The target is a class I SAM-dependent methyltransferase from an Acidimicrobiia bacterium. Its binding site is an exposed strand edge beside a hydrophobic patch, flanked by loops.

Target sequence: MQRDGGKDTIRRLPPLIAAPEELPDLDGSDHPVRAVTRSVAGDEASWTPAAAAEITERFDELAPDWENRLRPEEFVGLPDACERGLLKPSALCLEVGSGTGFGTVHLAAHFRATIAMDISAGMLALAPPDLAPRVRADGASLPLPDDSVDVVALINMLLFPSEVDRVLRPDGAVLWFNTLGARTPIHLSAEEVAAALPGRWQGIASEALWATWCVLRRAAPDG

Starting 63-residue minibinder: MEKYEISVEWEDDSAIVSIGGDPPIEIFIKDVEELEFLLRLLRDIDEEDLEAFIEAVEEKREE

Predicted structure:
């Protein structure tokens, strides 16, 4: 019996920045959105119009205070993910779930072209206007053609596997980043992300501070 | 031929462009170059609509 899909699928690299001994103040393991994250990744049909409206309303309520809850240092692993994940600066990057732009800052610094998308107009309005053009969009129904972007970045964002696979060019990559690792409300391991995406995926994973990240690409015989 | 309603709101050096539908597509840009880049990338926007959107945004900025 030959091992299926798991053989050399995810290469783990040593952490670039050691995790602090103290735990972060926030532990999102019990956050209600955790269940949504796993449900959507495993069964996209669970993302109903009612669920989308509820998430949008919640984020719009939080948008005024959102900046005070995030810490910029939690995102410092993004350049590492881009560099060791071998994401080319010339790539067109789509960030889904961009929020108020804390991740977008690093993506815009690395990629020549970045587009930011979020379902919450309140979040997008609070993002610095000079980082990237921004579009209000539902991640489950992206307003982009098939095979139109090189990188899809999901930083503390739900995984909609069919839409991510659809918009991503065949040789493109998924960047998955959880700022507090398993304590992030919207958390999936690299293996869980790879298993949720259609087809076979492989890549690189590592950590920085409390963050976990992975960069995954399709594992095709021809490519 | 009213498949798209457009509204534009400039604030300093940035704009919110709303393109009809339910819900509308909302685009946040710093200049017309970003708008053109996005519109050429978004699906279901043809060349005639793209030109009209760009003109509307430019006209609104000059007010």
């Amino acid at each position: 019996m030959q091992r299926d899909g798991g053989k050399d699928t995810i290469r783990r690299l040593p952490p670039l920045i050691a995790a602090p001994e103290e735990l972060p103040d926030l532990d999102g393991s019990d956050h209600p959105v955790r269940a949504v994250t796993r449900s959507v990744a495993g069964d996209e049909a669970s993302w109903t119009p009612a669920a989308a409206a509820e998430i949008t309303e919640r984020f719009d309520e939080l948008a005024p205070d959102w900046e005070n809850r995030l810490r910029p240092e939690e995102f410092v692993g993004l350049p590492d993910a881009c560099e060791r994940g071998l994401l080319k600066p010339s790539a067109l990057c789509l960030e889904v779930g961009s929020g108020t732009g804390f991740g977008t800052v690093h993506l815009a610094a690395h990629f020549r072209a970045t587009i930011a998308m979020d379902i919450s107009a309140g979040m997008l309005a609070l993002a610095p206007p000079d980082l990237a053009p921004r579009v209000r969009a539902d991640g489950a129904s992206l307003p982009l053609p098939d095979d139109s972007v090189d990188v899809v970045a999901l930083i503390n964002m739900l995984l909609f596997p069919s839409e991510v696979d659809r918009v991503l060019r065949p040789d493109g990559a998924v960047l998955w980043f959880n700022t507090l690792g398993a304590r992030t409300p919207i958390h999936l391991s690299a293996e869980e992300v790879a298993a949720a995406l259609p087809g076979r995926w492989q890549g690189i994973a590592s950590e920085a501070l409390w963050a976990t990240w992975c960069v995954l690409r399709r594992a095709a015989p021809d490519g | 031929m009213e498949k798209y309603e457009i509204s534009v709101e400039w604030e300093d050096d940035s704009a919110i462009v709303s393109i009809g539908g339910d819900p509308p597509i909302e685009i946040f840009i710093k200049d017309v170059e970003e708008l053109e880049f996005l519109l050429r990338l978004l699906r279901d926007i043809d060349e005639e609509d793209l030109e009209a959107f760009i003109e509307a945004v430019e006209e609104k900025r000059e007010e």

Every structure and binding outcome here was computed, not measured.

The binder's third strand paired with the target's Arg134 and Arg136, while its first helix covered Leu92, Ile115, Pro133 and their neighbours. Below, residues numbered up to 63 are the binder's, and all higher numbers are the target's. Each candidate was made from the running best and compared with it.

The first candidate changed Pro24 to Thr, Phe28 to Leu, Glu34 to Arg and Arg43 to Pro. Phe28 had rested on Leu124, Ala125 and Arg134, Glu34 had touched Pro133, and Arg43 had hydrogen-bonded to Pro143, backbone to backbone. Following these mutations, predicted binding was far weaker, with no reliable pose. Proline's missing backbone NH may have contributed.

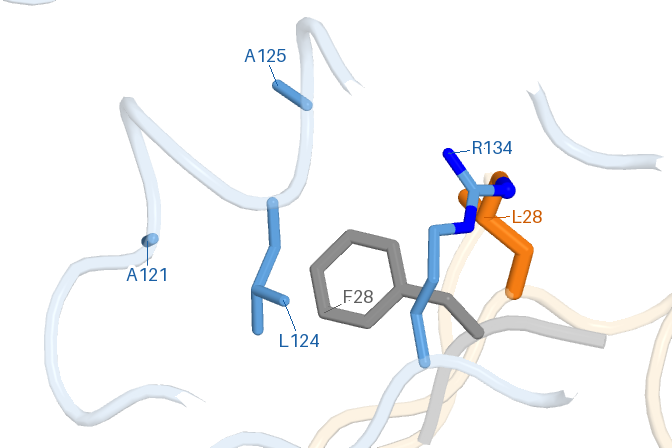
Phe28 to Leu near Leu124, Ala125 and Arg134, with the old side chain gray, the new one orange and target residues blue. Each close-up shows one of several predicted models, with close polar atoms joined by dashes; some don't hold up in repeat predictions, and the text doesn't count them.

Next came Lys30 to Arg, in a loop where lysine grazed Pro129 and Asp130. The modelled interaction suffered. Arginine settled against both residues, but Phe28 lost touch with Ala125, possibly a poor trade.

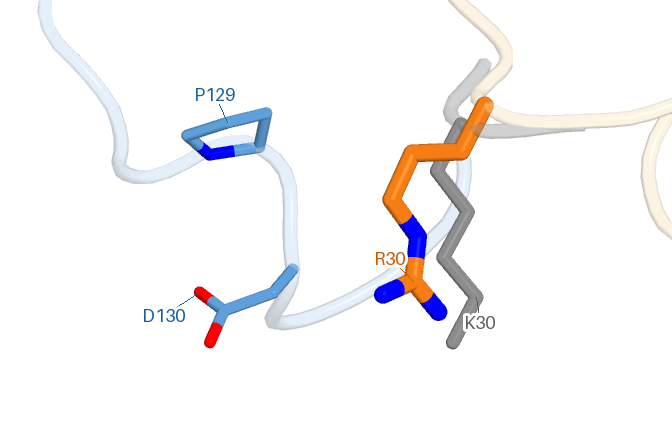
Lys30 to Arg beside the target's Pro129 and Asp130.

Another candidate combined Pro23 to Ala, Phe28 to Glu, Ile29 to Ala and Leu38 to Phe. Pro23 and Ile29 were marginal contacts, whereas Phe28 lay against Leu124 and Leu38 against Ile115, Pro133 and Val135. In silico, affinity fell sharply and no convincing complex formed. A charge beside Leu124 and crowding under the helix are both plausible causes.

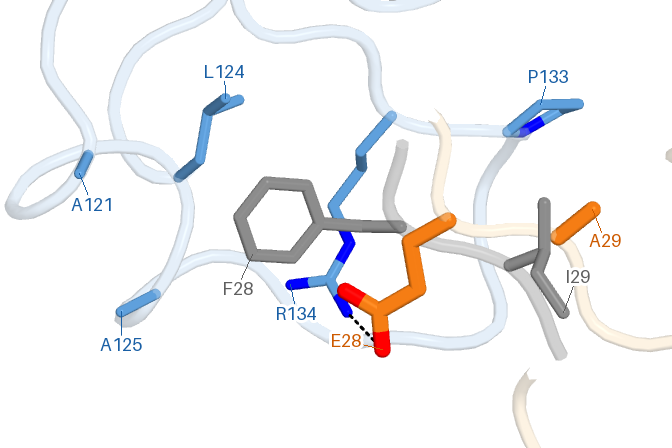
Phe28 to Glu and Ile29 to Ala near the target's Leu124, Pro133 and Arg134.

Phe28 to Tyr added a hydroxyl to the ring touching Leu124, Ala125 and Arg134. Per the model, this probably boosted affinity, and it became the running best. Tyrosine gave up Ala125 but kept the others, including the backbone hydrogen bond to Arg134, and Ile27 now reached Val135. The strand may have seated better.

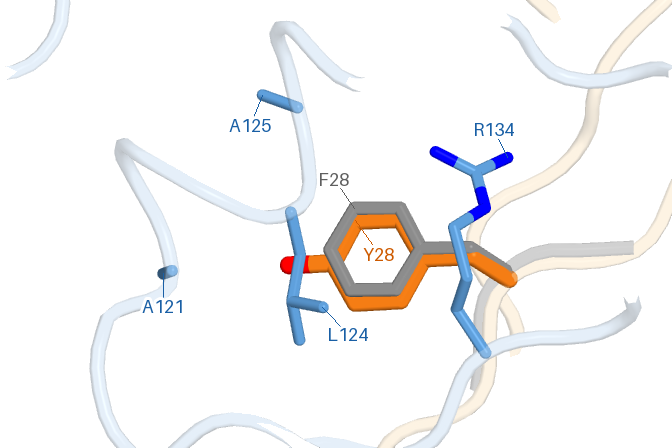
Phe28 to Tyr among the target's Leu124, Ala125 and Arg134.

Tyr28 to Leu then took the ring away from Leu124 and Arg134. The complex was expected to form less readily, so tyrosine stayed. Leucine held Arg134 but lost Leu124, suggesting that bridging them takes a ring's reach.

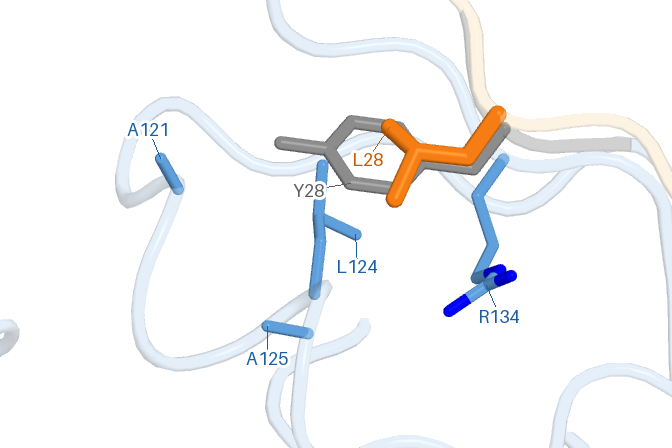
Tyr28 to Leu with the target's Leu124 and Arg134.

Ser14 to Thr, Glu26 to Asp, Lys30 to Arg and Arg43 to Lys arrived together. Ser14 had hydrogen-bonded to Arg134 and Glu26 had formed a salt bridge with Arg136, while Arg43 by now had no stable contact. Following these mutations, the binder was predicted to bind more strongly, and all four were kept. The shorter Asp26 preserved the bridge, Thr14 loosened its hold, and Arg30 met Pro129 and Asp130. Pro24 gained a backbone hydrogen bond to Arg136 and Ile25 reached Pro143, perhaps reflecting a closer strand. No single mutation can take credit, and Arg30 had earlier hurt on its own.

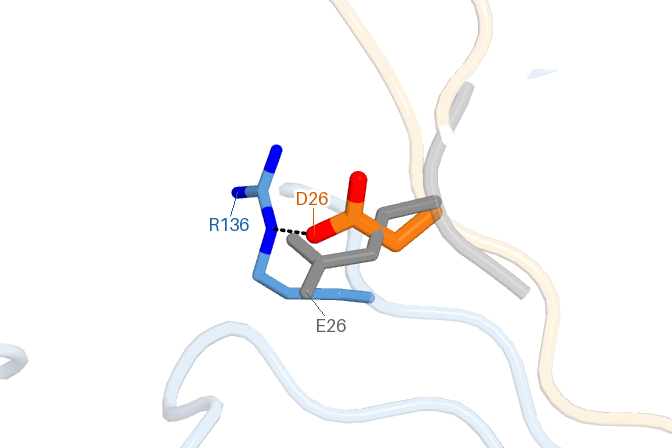
Glu26 to Asp opposite the target's Arg136.

The next candidate carried Asp26 to Glu, Glu34 to Arg, Leu41 to Asn and Leu42 to Met. The acids had contacted Arg136 and Pro133, and the leucines had together covered Leu92, Pro143 and Leu144. The computed interaction suffered badly. Glu26, Arg34 and Met42 maintained their predecessors' contacts, but Asn41 only skimmed the surface, and Pro24 and Ile27 lost their holds. A polar amide on a hydrophobic patch is a likely culprit.

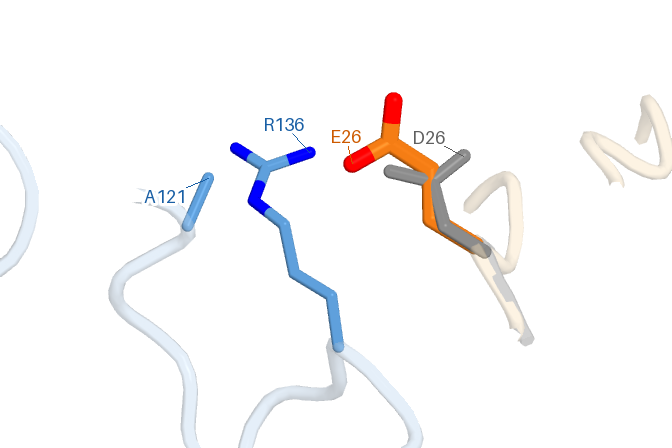
Asp26 to Glu with the target's Ala121 and Arg136.

Arg30 to His replaced the side chain lying on Pro129 and Asp130. In silico, this lowered affinity. Histidine hydrogen-bonded to both residues, so the contacts do not explain the decline.

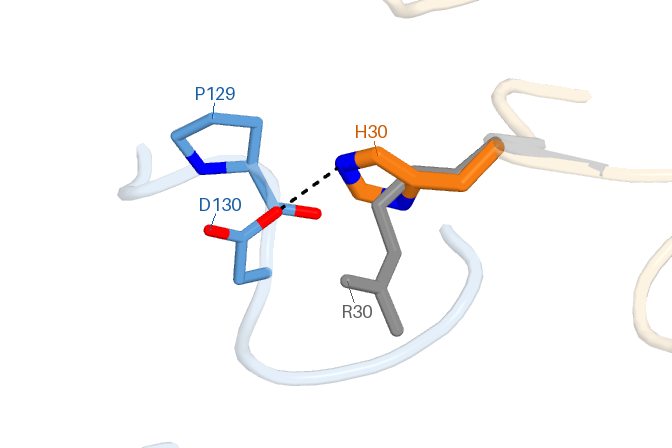
Arg30 to His next to the target's Pro129 and Asp130.

Ile25 to Asp, Arg30 to Met, Phe37 to Val and Leu38 to Val followed. Ile25 had touched Pro143, while Phe37 and Leu38 had spanned Leu92, Ile115, Pro133 and Val135. Per the model, affinity probably dropped steeply. Asp25 and Val37 hardly reached the target, Met30 lost Asp130, and Val38 lost Val135. The valines seem too short to fill this patch.

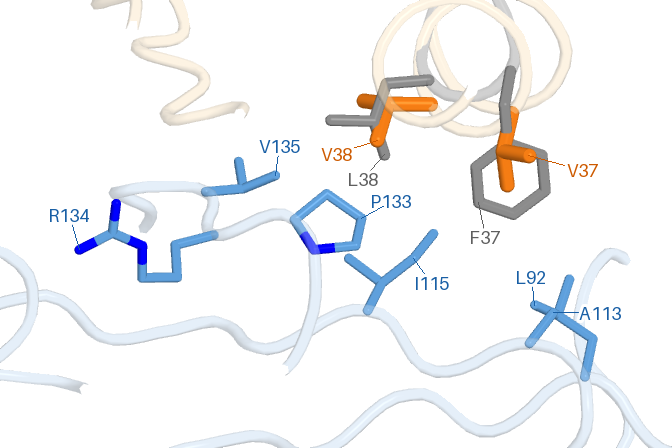
Leu38 to Val and Phe37 to Val over the target's Leu92, Ile115, Pro133 and Val135.

Then came Glu2 to Pro, Pro23 to Asn, Ile27 to Leu and Leu41 to Ile. The first two had no lasting contacts, Ile27 touched Val135, and Leu41 touched Leu92 and Leu144. The complex was expected to form more readily, and this became the running best. Asn23 hydrogen-bonded to Ser141, including its backbone, and Leu27 retained Val135. Ile41 traded Leu144 for Ile115, and Phe37 added Ala113. The new polar anchor, the repacking or both may have helped.

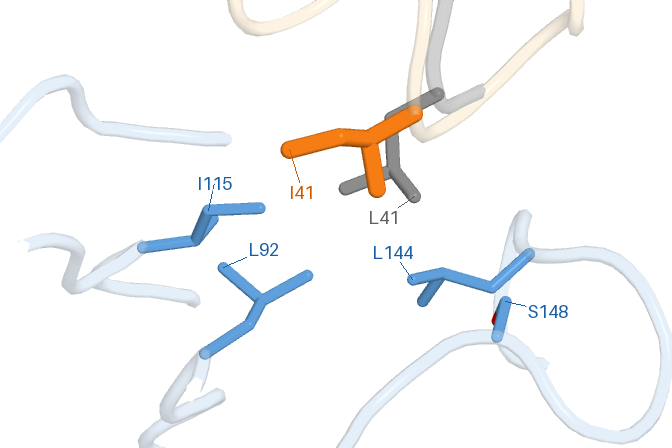
Leu41 to Ile among the target's Leu92, Ile115 and Leu144.

Another candidate joined Asn23 to Ser, Pro24 to Tyr, Asp26 to Trp and Leu38 to Asp. The outgoing residues had held Ser141, Arg136 and the patch around Ile115. Following these mutations, predicted binding was much weaker, and the binder had no dependable placement. Removing a salt bridge and pushing a charge into hydrophobic surroundings could each be costly.

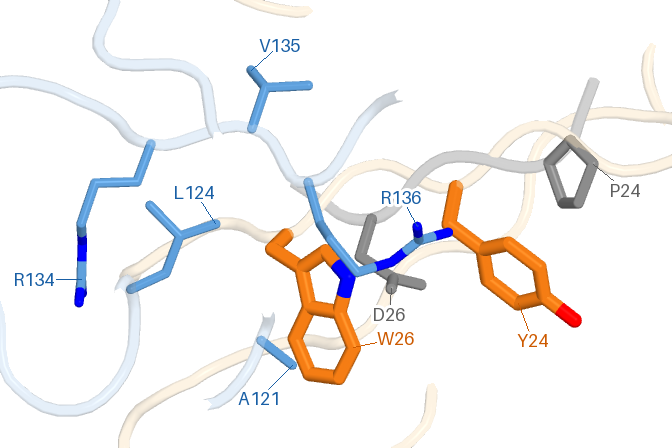
Asp26 to Trp and Pro24 to Tyr, laid onto the earlier design's pose, near the target's Arg134, Val135 and Arg136.

Leu27 to Phe, Arg30 to Lys, Phe37 to Arg and Leu38 to Arg altered residues touching Val135, the Pro129 loop and the Ile115 patch. The modelled interaction suffered greatly, leaving no trustworthy pose. Two arginines would presumably be hard to bury on so nonpolar a surface.

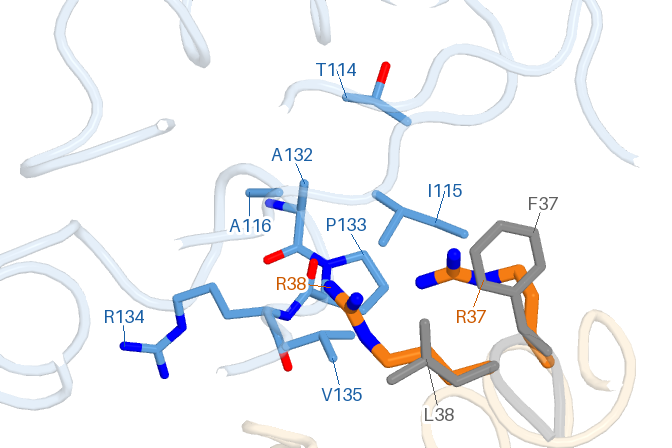
Leu38 to Arg and Phe37 to Arg, laid onto the earlier design's pose, by the target's Ile115, Pro133 and Val135.

Next were Ile25 to Thr, Asp26 to Tyr, Glu34 to Met and Phe37 to Leu, at positions contacting Pro143, Arg136, Pro133 and the Ile115 patch, respectively. In silico, affinity fell a long way, and the binder's position became uncertain. Losing the acid opposite Arg136 or the ring at position 37 could account for it.

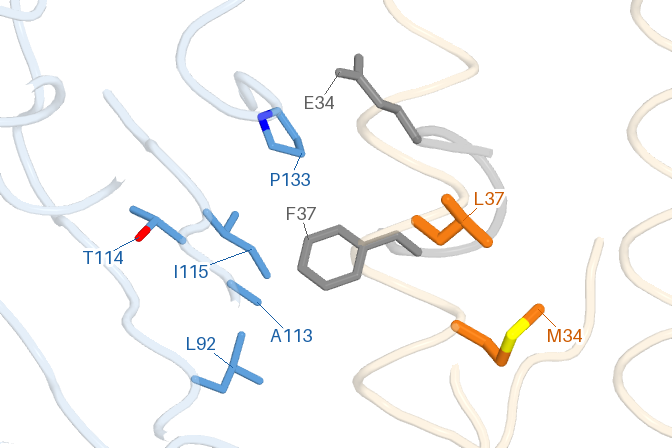
Phe37 to Leu and Glu34 to Met near the target's Leu92, Ile115 and Pro133.

Ile25 to Val, Leu27 to Phe, Phe37 to Val and Leu42 to His came as a set. Ile25 and Leu42 had shared Pro143, Leu27 had met Val135, and Phe37 had covered Leu92, Ala113, Ile115 and Pro133. Per the model, affinity was probably much lower. The strand positions kept their partners, but Val37 lost steady contact and His42 only brushed the target, pointing to a loosened helix.

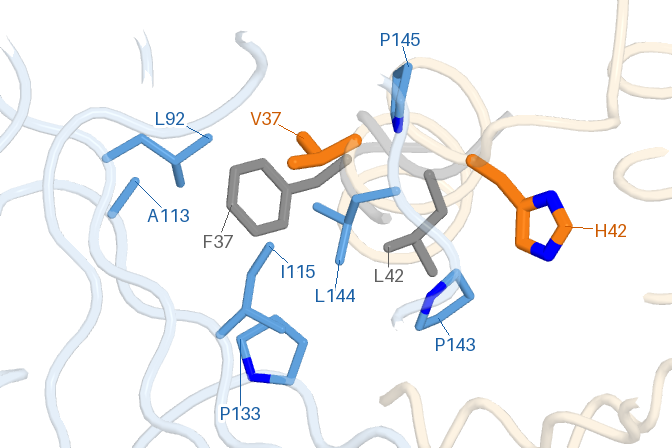
Phe37 to Val and Leu42 to His with the target's Leu92, Ile115, Pro143 and Leu144.

Leu27, Glu34, Phe37 and Leu38, which together reached from Val135 across to Leu92, were then each changed to Met. The complex was expected to form far less readily. Met27 made only glancing contact, Met37 kept just Pro133, and Met38 lost Val135. Shape apparently matters here as well as hydrophobicity.

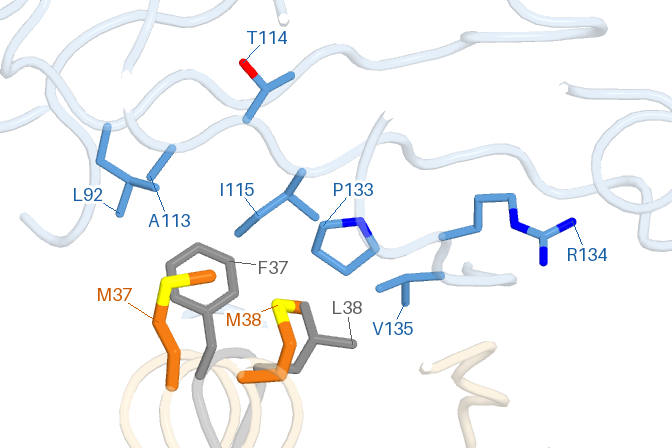
Phe37 to Met and Leu38 to Met over the target's Leu92, Ile115, Pro133 and Val135.

Leu27 to Trp enlarged the side chain resting on Val135. Following this mutation, the binder was predicted to bind far more weakly. Tryptophan still touched Val135, but Ile41 lost Ile115, so the bulky ring may have displaced the helix.

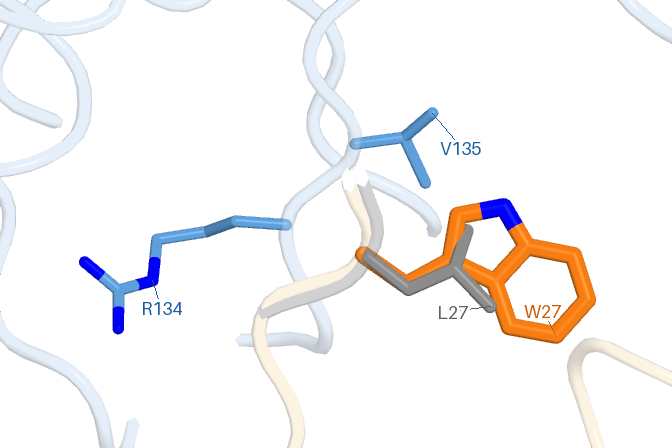
Leu27 to Trp beside the target's Arg134 and Val135.

The overall best was the tenth candidate, with a confidently modelled interface and far better predicted binding than the start. It carried Glu2 to Pro, Ser14 to Thr, Pro23 to Asn, Glu26 to Asp, Ile27 to Leu, Phe28 to Tyr, Lys30 to Arg, Leu41 to Ile and Arg43 to Lys.

Final sequence: MPKYEISVEWEDDTAIVSIGGDNPIDLYIRDVEELEFLLRILKDIDEEDLEAFIEAVEEKREE

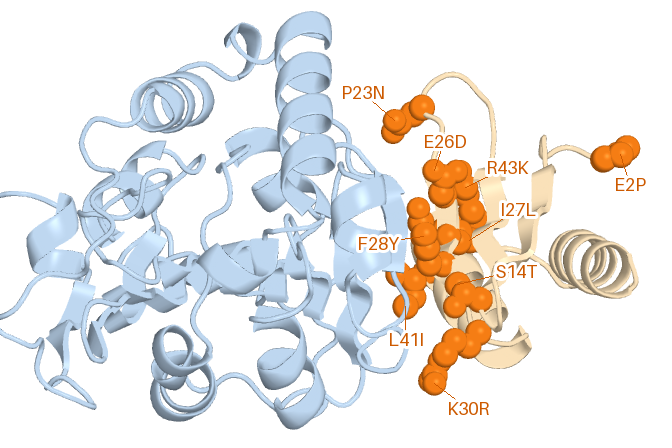
The final complex, with the target pale blue, the binder pale orange and side chains that differ from the start as orange spheres.

For this target, the predictions favor a binder strand paired with Arg134 and Arg136. It should offer an acid at position 26 for Arg136, a medium aliphatic side chain at 27 for Val135, and an aromatic ring at 28, preferably tyrosine, for Leu124. Asn23 can add hydrogen bonds to Ser141, though its benefit was never isolated. On the helix, they favor Phe37, Leu38, Ile41 and Leu42 covering the hydrophobic surface from Pro133 to Leu144.

The clearest things to avoid are tryptophan at 27, leucine at 28 and histidine at 30, each tested alone. The combined mutations also argue, less directly, against removing the acid at 26 or making the helix's hydrophobic face smaller, more flexible, polar or charged.